The target is a tetratricopeptide repeat protein from Streptomycetaceae: MRDAEDIDVRGRLHTARELLAEGREREAAELVEYVLAHRTGLPAEDMAGSCGLSARLLALRGEQVRAGLLADLAVWLARSGTPGPCQARAFLDRAHTLHLLGDCEQALACLRTARELAPGHVPAPAPWEEPAQAS

The starting binder is a nanobody (VHH): QVQLQESGGGLVQPGGSLRLSCAASGSIFRGYFMGWYRQDPGKGRELVALITSTGFTYYAGSVKGRFTISRDNAKNTVYLEMSSLKPEDTAVYYCNAYLRDRRPDGEDFWGQGTQVTVSS

Co-folded model of the target and the binder:
């Protein structure tokens, strides 16, 4: 493998998201860091997905500044003409990141934005929002 | 208030070089992503390059190896060095800044655009 065009980036990101859901954070981080290390020429959508997932993992490790920056970057990148589901994923990743960083007000706002962008692709509710579902 | 001023566009022959500059007010520079988009008539804007306050950069595949983005924090200025220019690079180039604040509706700031034309 010589660059991003030779890597199954979407497959690796999918695997990393599954590992994160299973609590296997170190393994997820290694996959995402590999993708970002080979980022030259990545389409903006794939770069956005990589940044968003990395932000969540950095927040779990307590790297607040880098986590916030990459979460914001994911949203910014996803706006480059990317379909609604890509933008929604970026906002979901930012919501989880901000929640982990203690910014619950902005986390909930990002979650609402994600649902507006992709209403037919609403992901499972985040555990931290379950009380708000009753309203 | 938007305070981005672009300069450096113009007419150049294929294979030529140009340097675009984007001067931002100091108030826009806190925690910013800054970047360059370009737009052909009748099409959406395409992200060309970005740079973060920490120096992280990204380039679209179409300009990889030919364009370089940089920032000068002392001058609140972002540059796009364009080399090996092709007719396909002809577009209006826009400077963009994204201001993160505590609100989820953070704001984009856009310049007025500068025309780059690559033609014989």
């Amino acid at each position: 493998m010589r660059d991003a065009e030779d890597i199954d980036v979407r497959g690796r990101l999918h695997t990393a998201r599954e590992l994160l859901a299973e609590g296997r954070e170190r393994e997820a981080a290694e996959l995402v860091e590999y993708v970002l290390a080979h980022r030259t020429g990545l389409p903006a959508e794939d770069m956005a997905g990589s940044c968003g997932l990395s932000a969540r993992l950095l927040a779990l490790r307590g790297e607040q500044v880098r986590a916030g920056l990459l979460a914001d970057l994911a949203v910014w990148l996803a706006r480059s003409g990317t379909p609604g589901p890509c933008q929604a994923r970026a906002f979901l990743d930012r919501a989880h990141t901000l929640h982990l960083l203690g910014d619950c007000e902005q986390a909930l706002a990002c979650l609402r934005t994600a649902r507006e962008l992709a209403p037919g692709h609403v992901p499972a509710p985040a555990p931290w929002e379950e009380p708000a579902q009753a309203s | 208030q938007v305070q981005l001023q672009e300069s450096g566009g113009g007419l150049v022959q294929p294979g030529g070089s140009l340097r675009l500059s984007c001067a931002a007010s100091g108030s826009i520079f806190r925690g910013y992503f800054m970047g360059w988009y370009r737009q052909d008539p009748g099409k959406g804007r395409e992200l060309v390059a970005l740079i973060t306050s920490t120096g992280f950069t990204y380039y679209a595949g179409s300009v990889k190896g030919r364009f370089t983005i940089s920032r000068d924090n002392a001058k609140n200025t972002v540059y796009l060095e364009m080399s090996s220019l092709k007719p396909e690079d002809t577009a209006v180039y826009y400077c963009n800044a994204y201001l993160r604040d505590r609100r989820p509706d953070g704001e984009d700031f856009w310049g007025q655009g500068t025309q780059v034309t690559v033609s014989s």

Residues are numbered sequentially along each chain, not by an antibody scheme. Every complex here is a computed model, and every binding outcome is a prediction, not a measurement.

The site is mostly helical. The target presents a hydrophobic surface made of M47, L69, L73, W76 and L77, with charged D72 and R79 alongside and a loop running through R39 to L42. The starting binder meets this surface with F33 from CDR1 and much of CDR2, while CDR3 reaches target W76 and the neighboring charges. Each variant is built from, and compared with, the best design so far, called the reference.

We begin with Y58V and R100D, which together appear strongly detrimental to predicted binding. In the reference, Y58 in CDR2 hydrogen-bonds to the backbone of target L42 and A44 and lies against M47 and L77. R100 in CDR3 forms a salt bridge with target D72. Valine lacks tyrosine's reach and hydroxyl, and aspartate would face a like charge. Either could hurt, but the variant cannot be placed reliably on the target.

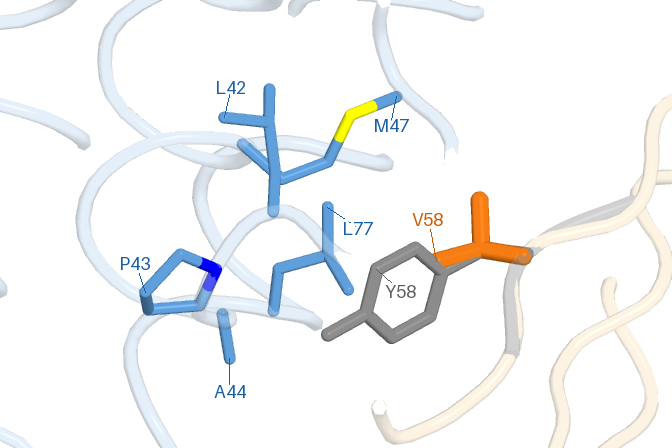
Y58V overlaid on the reference pose, with the old side chain gray, the new one orange, and target residues including L42, A44 and M47 blue. Dashes in these pictures mark polar contacts in a single prediction; the text goes by what most predictions agree on, which may be fewer bonds.

If Y58M and Y98I are applied, binding is expected to go down. Methionine keeps position 58 hydrophobic but cannot replace the hydroxyl, and isoleucine removes the CDR3 ring that rests on target W76. These are inferences from the old contacts, since the new complex is too uncertain to read.

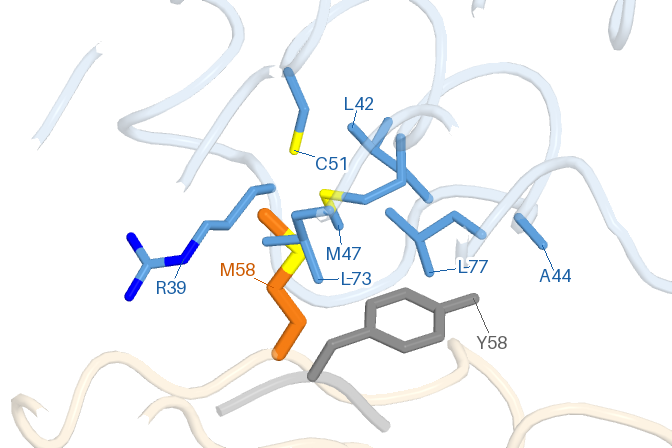
Y58M among target R39, L42, A44, M47 and L77.

Here is the call for T54L with F56K: predicted binding is far down. Both positions are in CDR2, where T54 touches target L69 and F56 sits among target R39, M47 and L73. Lysine would bring a positive charge next to an arginine and into greasy surroundings. That is a plausible cause, although no dependable pose emerges and T54L may contribute.

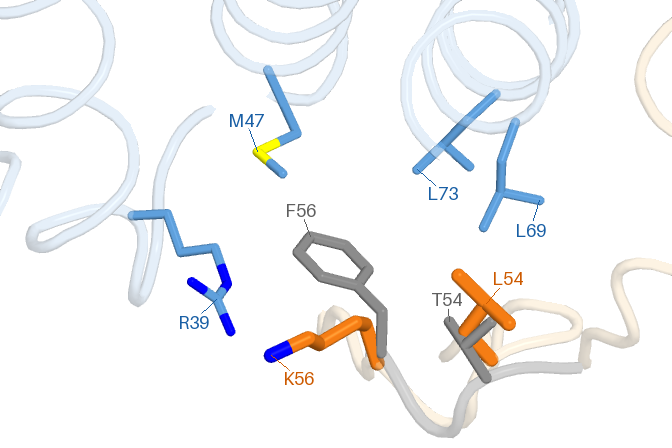
F56K and T54L overlaid on the reference pose, beside target R39, M47, L69 and L73.

Following T57N and D108E, the binder is predicted to bind more strongly. T57 in CDR2 only grazes target R39, whereas N57 hydrogen-bonds to it through both backbone and side chain. In CDR3, the longer E108 preserves the salt bridge to target R79. Nearby, binder F56 gains target L70 and binder Y58 gains R39, while contacts with target L77 and A44 are lost. The new hydrogen bonds look like the main benefit, but neither swap is tested alone. Both enter the reference.

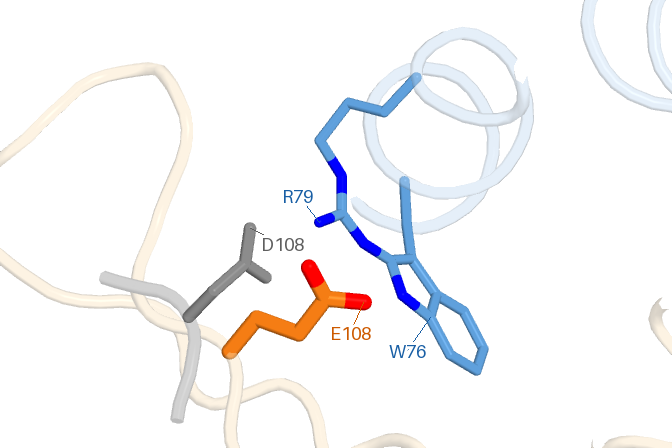
D108E beside target W76 and R79.

In silico, the affinity of the F56L and Y59L variant declines sharply relative to the reference. F56 spans target R39, M47, L70 and L73, but leucine only brushes the last two. Next along CDR2, position 59 loses its main-chain hydrogen bond to target G41, and binder F33, N57 and Y58 also lose contacts. Hydrophobicity alone may be insufficient at position 56, where a broad ring covers more surface.

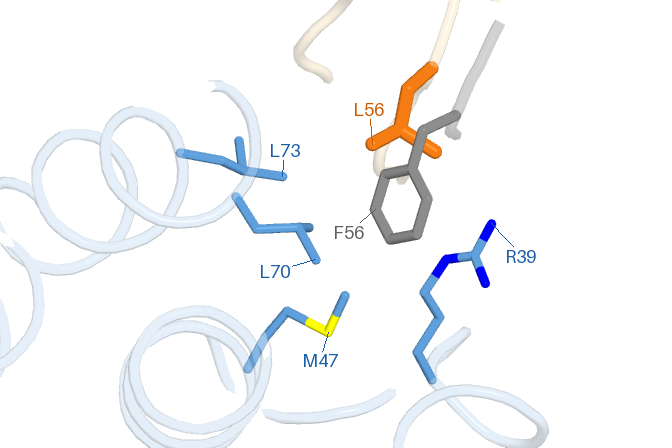
F56L with target R39, M47, L70 and L73.

The pair Y59F and Y98I appears detrimental to modeled binding. F59 keeps the backbone bond to target G41, and I98 still meets target W76. The losses lie elsewhere, including binder Y58 against target R39 and the bond from binder R102 to target Q106. Y98I has now featured in two weaker variants, which suggests a preference for tyrosine without isolating it.

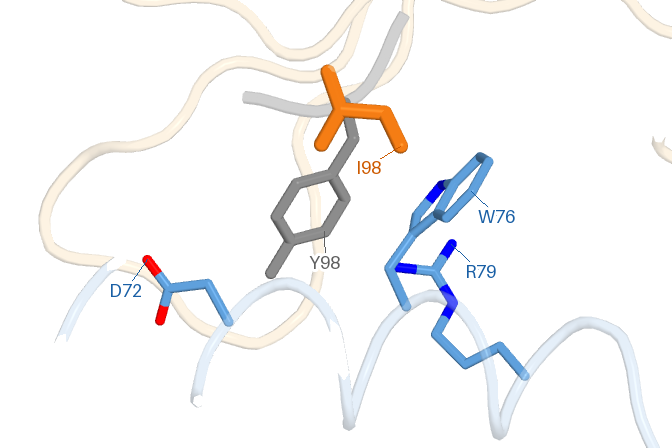
Y98I near target D72, W76 and R79.

With T52V and Y59N applied to CDR2, binding is predicted to fall. Valine touches target L69 just as threonine does in the reference, and N59 retains the backbone bond to target G41. Binder F56 slips off target L70 and binder P104 off target F91, but contacts at the swapped positions do not explain the decline.

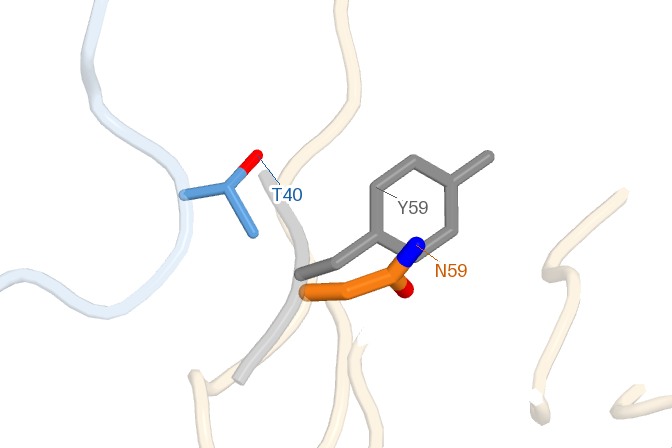
Y59N next to target T40.

For F33Y with L50I, the computed call is that binding is down. Y33 adds hydrogen bonds to target D72 and the backbone of L69, while giving up phenylalanine's contact with L73. I50 in CDR2 keeps target L73 and W76 and adds L77. Extra contacts, then, need not mean a better design. One possibility is that burying the hydroxyl costs more in lost bonds to water than it recovers.

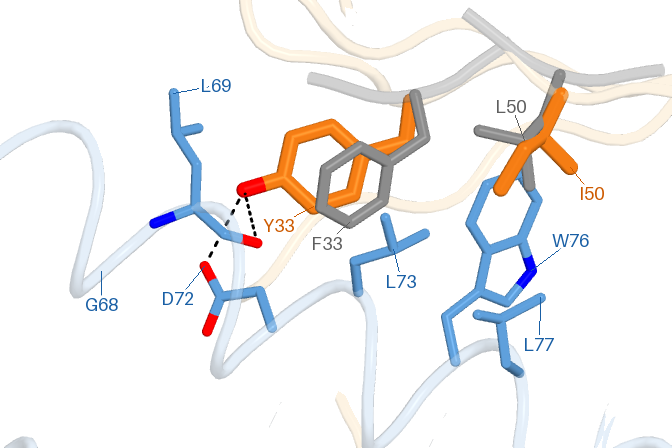
F33Y and L50I against target L69, D72, L73, W76 and L77.

After F33S and F56Y, the binder is expected to bind much more weakly. Serine removes the ring that covers target D72, L73 and W76, and tyrosine adds a polar group near target M47, L70 and L73. Both could undermine the hydrophobic center of the interface, though the model offers no trustworthy arrangement to check.

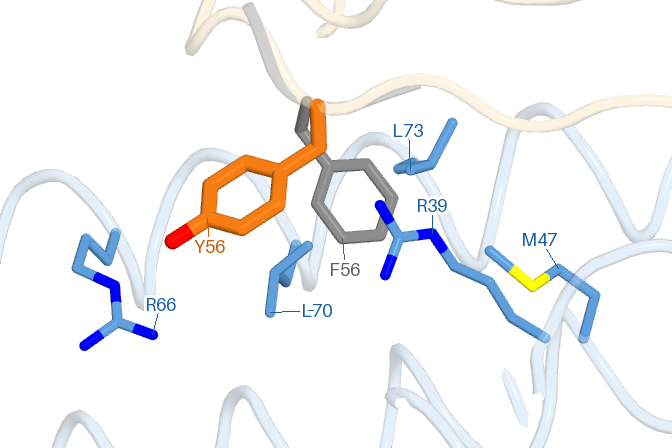
F56Y overlaid on the reference pose, among target R39, M47, R66, L70 and L73.

Computed affinity for the F56P and Y59R variant drops far below the reference. Proline cannot cover the surface that F56 occupies, and it constrains the backbone. That might also disturb the bond between binder position 59, now carrying a charge, and target G41. The variant's placement is uncertain, so this remains chemical reasoning.

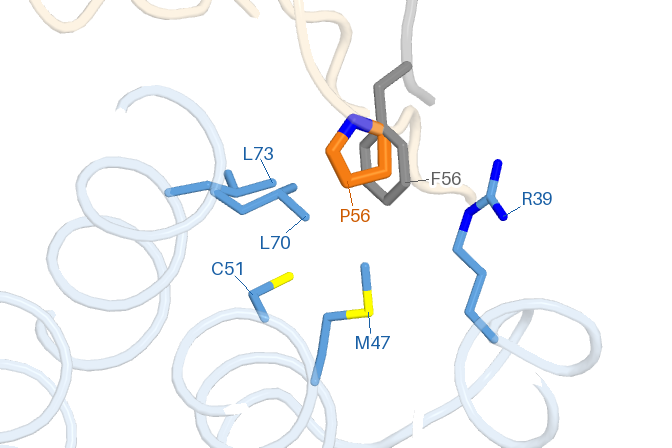
F56P overlaid on the reference pose, with target R39, M47, C51, L70 and L73.

The CDR3 swaps L99D and D105E appear beneficial to predicted binding. Position 99 has no lasting contact with the target before or after, and position 105 merely trades glancing contacts with target V75, R79 and F91 for one with Q106. Elsewhere, hydrogen bonds form from framework Y37 to target W76 and from binder Y98 to target D72, while binder R102 and P104 lose contacts. The benefit may be indirect, through the way CDR3 settles. Both swaps are carried forward.

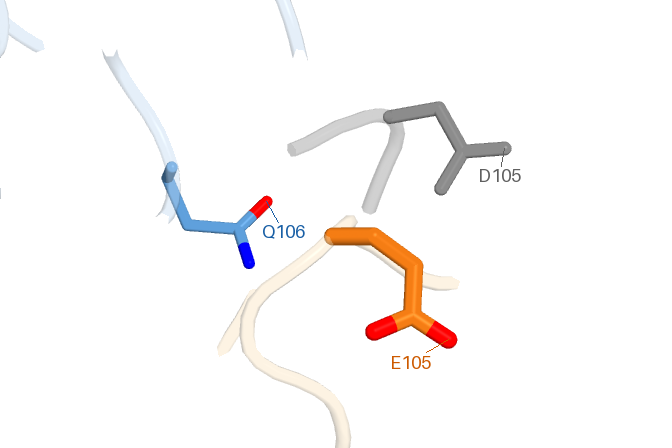
D105E near target Q106, with the earlier binder overlaid on the variant's pose.

If S53Q and N96F are introduced, binding is expected to go up. S53 in CDR2 hardly reaches target L69, whereas the longer glutamine lies against it. Position 96 in CDR3 already touches target W76, and phenylalanine now offers that indole an aromatic partner. Framework Y37 and W110 also close against it, and binder K64 gains a salt bridge with target D3. Fuller enclosure of the tryptophan is a likely reason, but the credit belongs to the pair, which joins the reference.

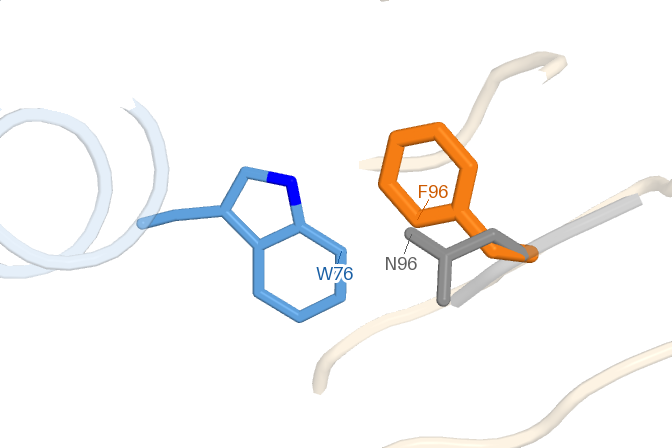
N96F beside target W76.

The prediction for F33M with N57E is that binding is sharply down. Methionine meets the same target residues as F33, namely D72, L73 and W76, but is flexible where the ring is rigid. E57 keeps the backbone bond to target R39 and loses the side-chain one, with no salt bridge in exchange. Binder Y37 and Y59 lose their hydrogen bonds too, and Q53 leaves target L69. An opposite charge is evidently no guarantee of pairing.

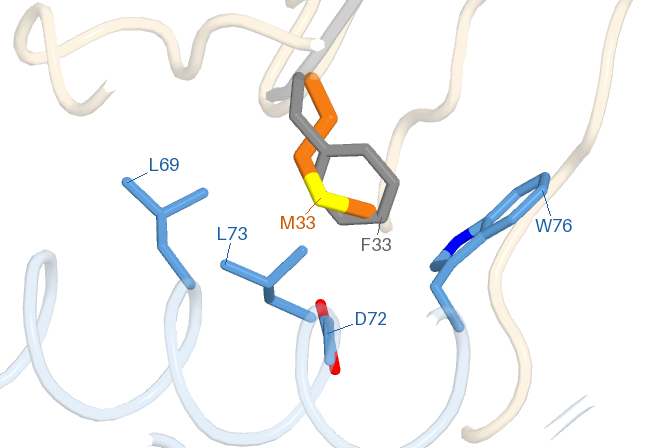
F33M with target L69, D72, L73 and W76.

Following Y58V and R100Y, modeled binding is far weaker. Binder Y58 no longer ties down target L42 and M47, and the R100 salt bridge to target D72 is gone. The binder shifts, bringing V58 to target W76 and Y100 to target R39. Changing these two positions together has failed twice, so at least one probably helps hold the binder in register.

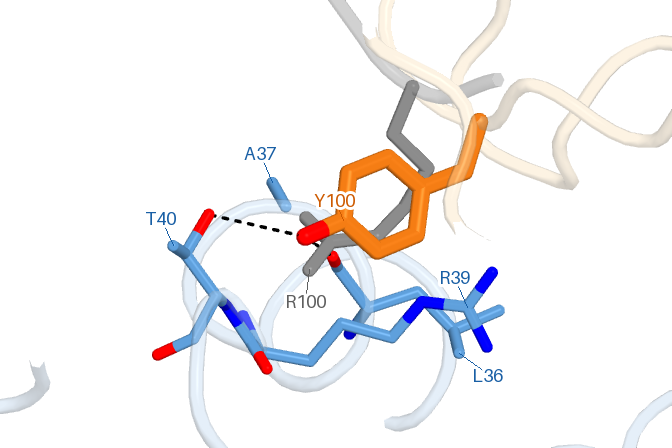
R100Y near target L36, R39 and T40, with the earlier binder overlaid on the variant's pose.

In silico, the F56S and P104M variant's affinity declines steeply. In the current reference, F56 nestles among target L36, R39, M47, C51, L70 and L73, and serine holds none of them. The binder docks differently, with position 104 in CDR3 leaving target Q106 for a patch that includes V32, E33 and L57. These new methionine contacts apparently do not make up for the original fit.

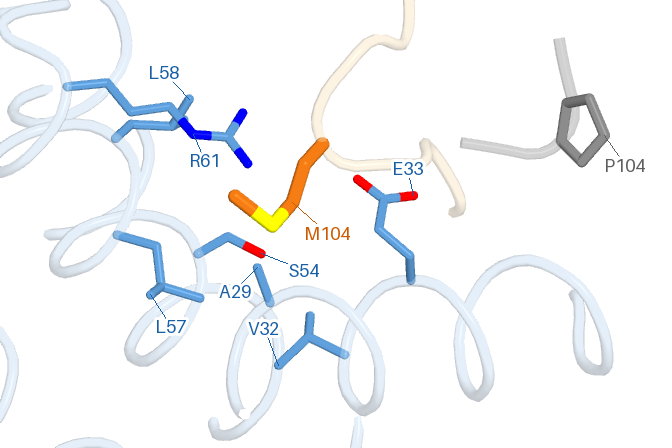
P104M among target A29, V32, E33, L57 and L58, with the earlier binder overlaid on the variant's pose.

Together, F56V and E108W appear highly detrimental to computed binding. The short, branched valine finds no stable contact, and the binder again adopts another orientation. E108, which lies against target W76 in the reference, becomes a tryptophan against target R66, L69 and L70. Every replacement of F56 has accompanied a large predicted loss, a persuasive pattern even though each came with a second swap.

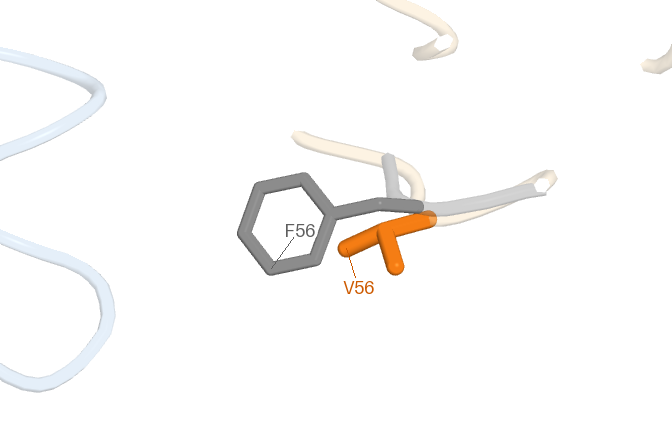
F56V with the earlier binder overlaid on the variant's pose and no target residue near enough to draw.

If G31R and P104I are applied, binding is predicted to stay about flat. G31 in CDR1 makes no persistent contact, whereas arginine reaches target G68 and L69. Meanwhile binder Q53 loses target L69, and I104 only skims target Q106, where proline rested. Gains and losses may cancel, and the reference is unchanged.

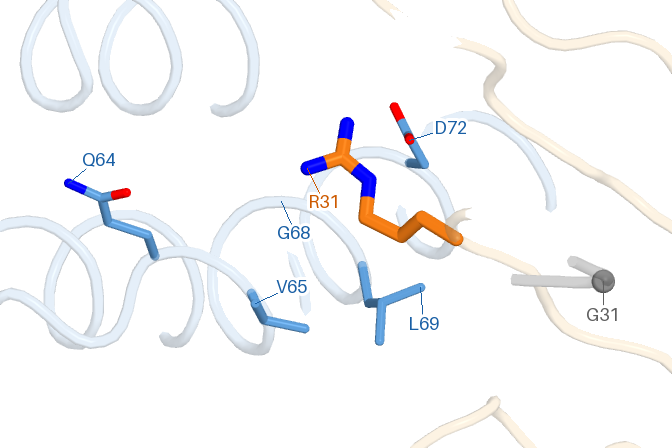
G31R near target V65, G68 and L69, with the earlier binder overlaid on the variant's pose.

The best design overall carries S53Q, T57N, N96F, L99D, D105E and D108E, and is predicted to bind far better than the start, with a confidently modeled interface: QVQLQESGGGLVQPGGSLRLSCAASGSIFRGYFMGWYRQDPGKGRELVALITQTGFNYYAGSVKGRFTISRDNAKNTVYLEMSSLKPEDTAVYYCFAYDRDRRPEGEEFWGQGTQVTVSS

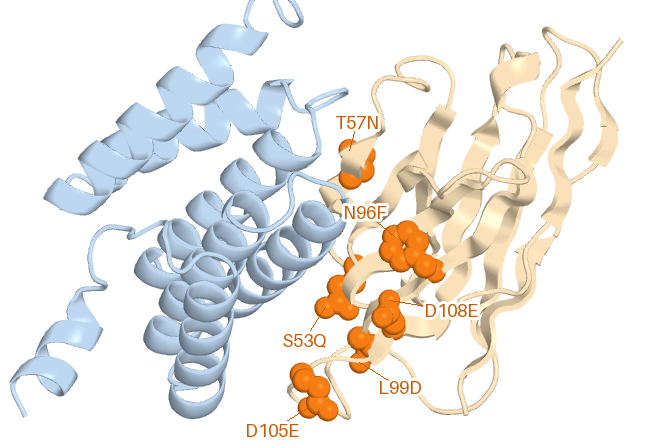
The final complex, with the target pale blue, the binder pale orange, and side chains that differ from the start as orange spheres.

What does this target want from a binder? The predictions favor an aromatic core. Binder F56 fills the patch around target M47, L70 and L73, and binder F33 covers target D72, L73 and W76. That tryptophan is also surrounded by binder Y37, F96, Y98 and W110. Binder L50 adds a hydrophobic contact with target L73, and Q53 has the length to reach target L69.

Around the core, the models favor well-placed polar groups: binder N57 for target R39, the Y58 hydroxyl for the backbone of target L42, the backbone of Y59 for target G41, and positive R100 and K64 for target D72 and D3. Acidic residues at binder positions 99 and 105 are favored as a pair despite little direct contact.

The changes to avoid, as far as paired swaps can show, are replacing either phenylalanine at 33 or 56, even with tyrosine, trading the tyrosines at 58, 59 or 98 for other side chains, and giving up the polar links of N57 or R100. In these predictions, added contacts do not compensate for disturbing that arrangement.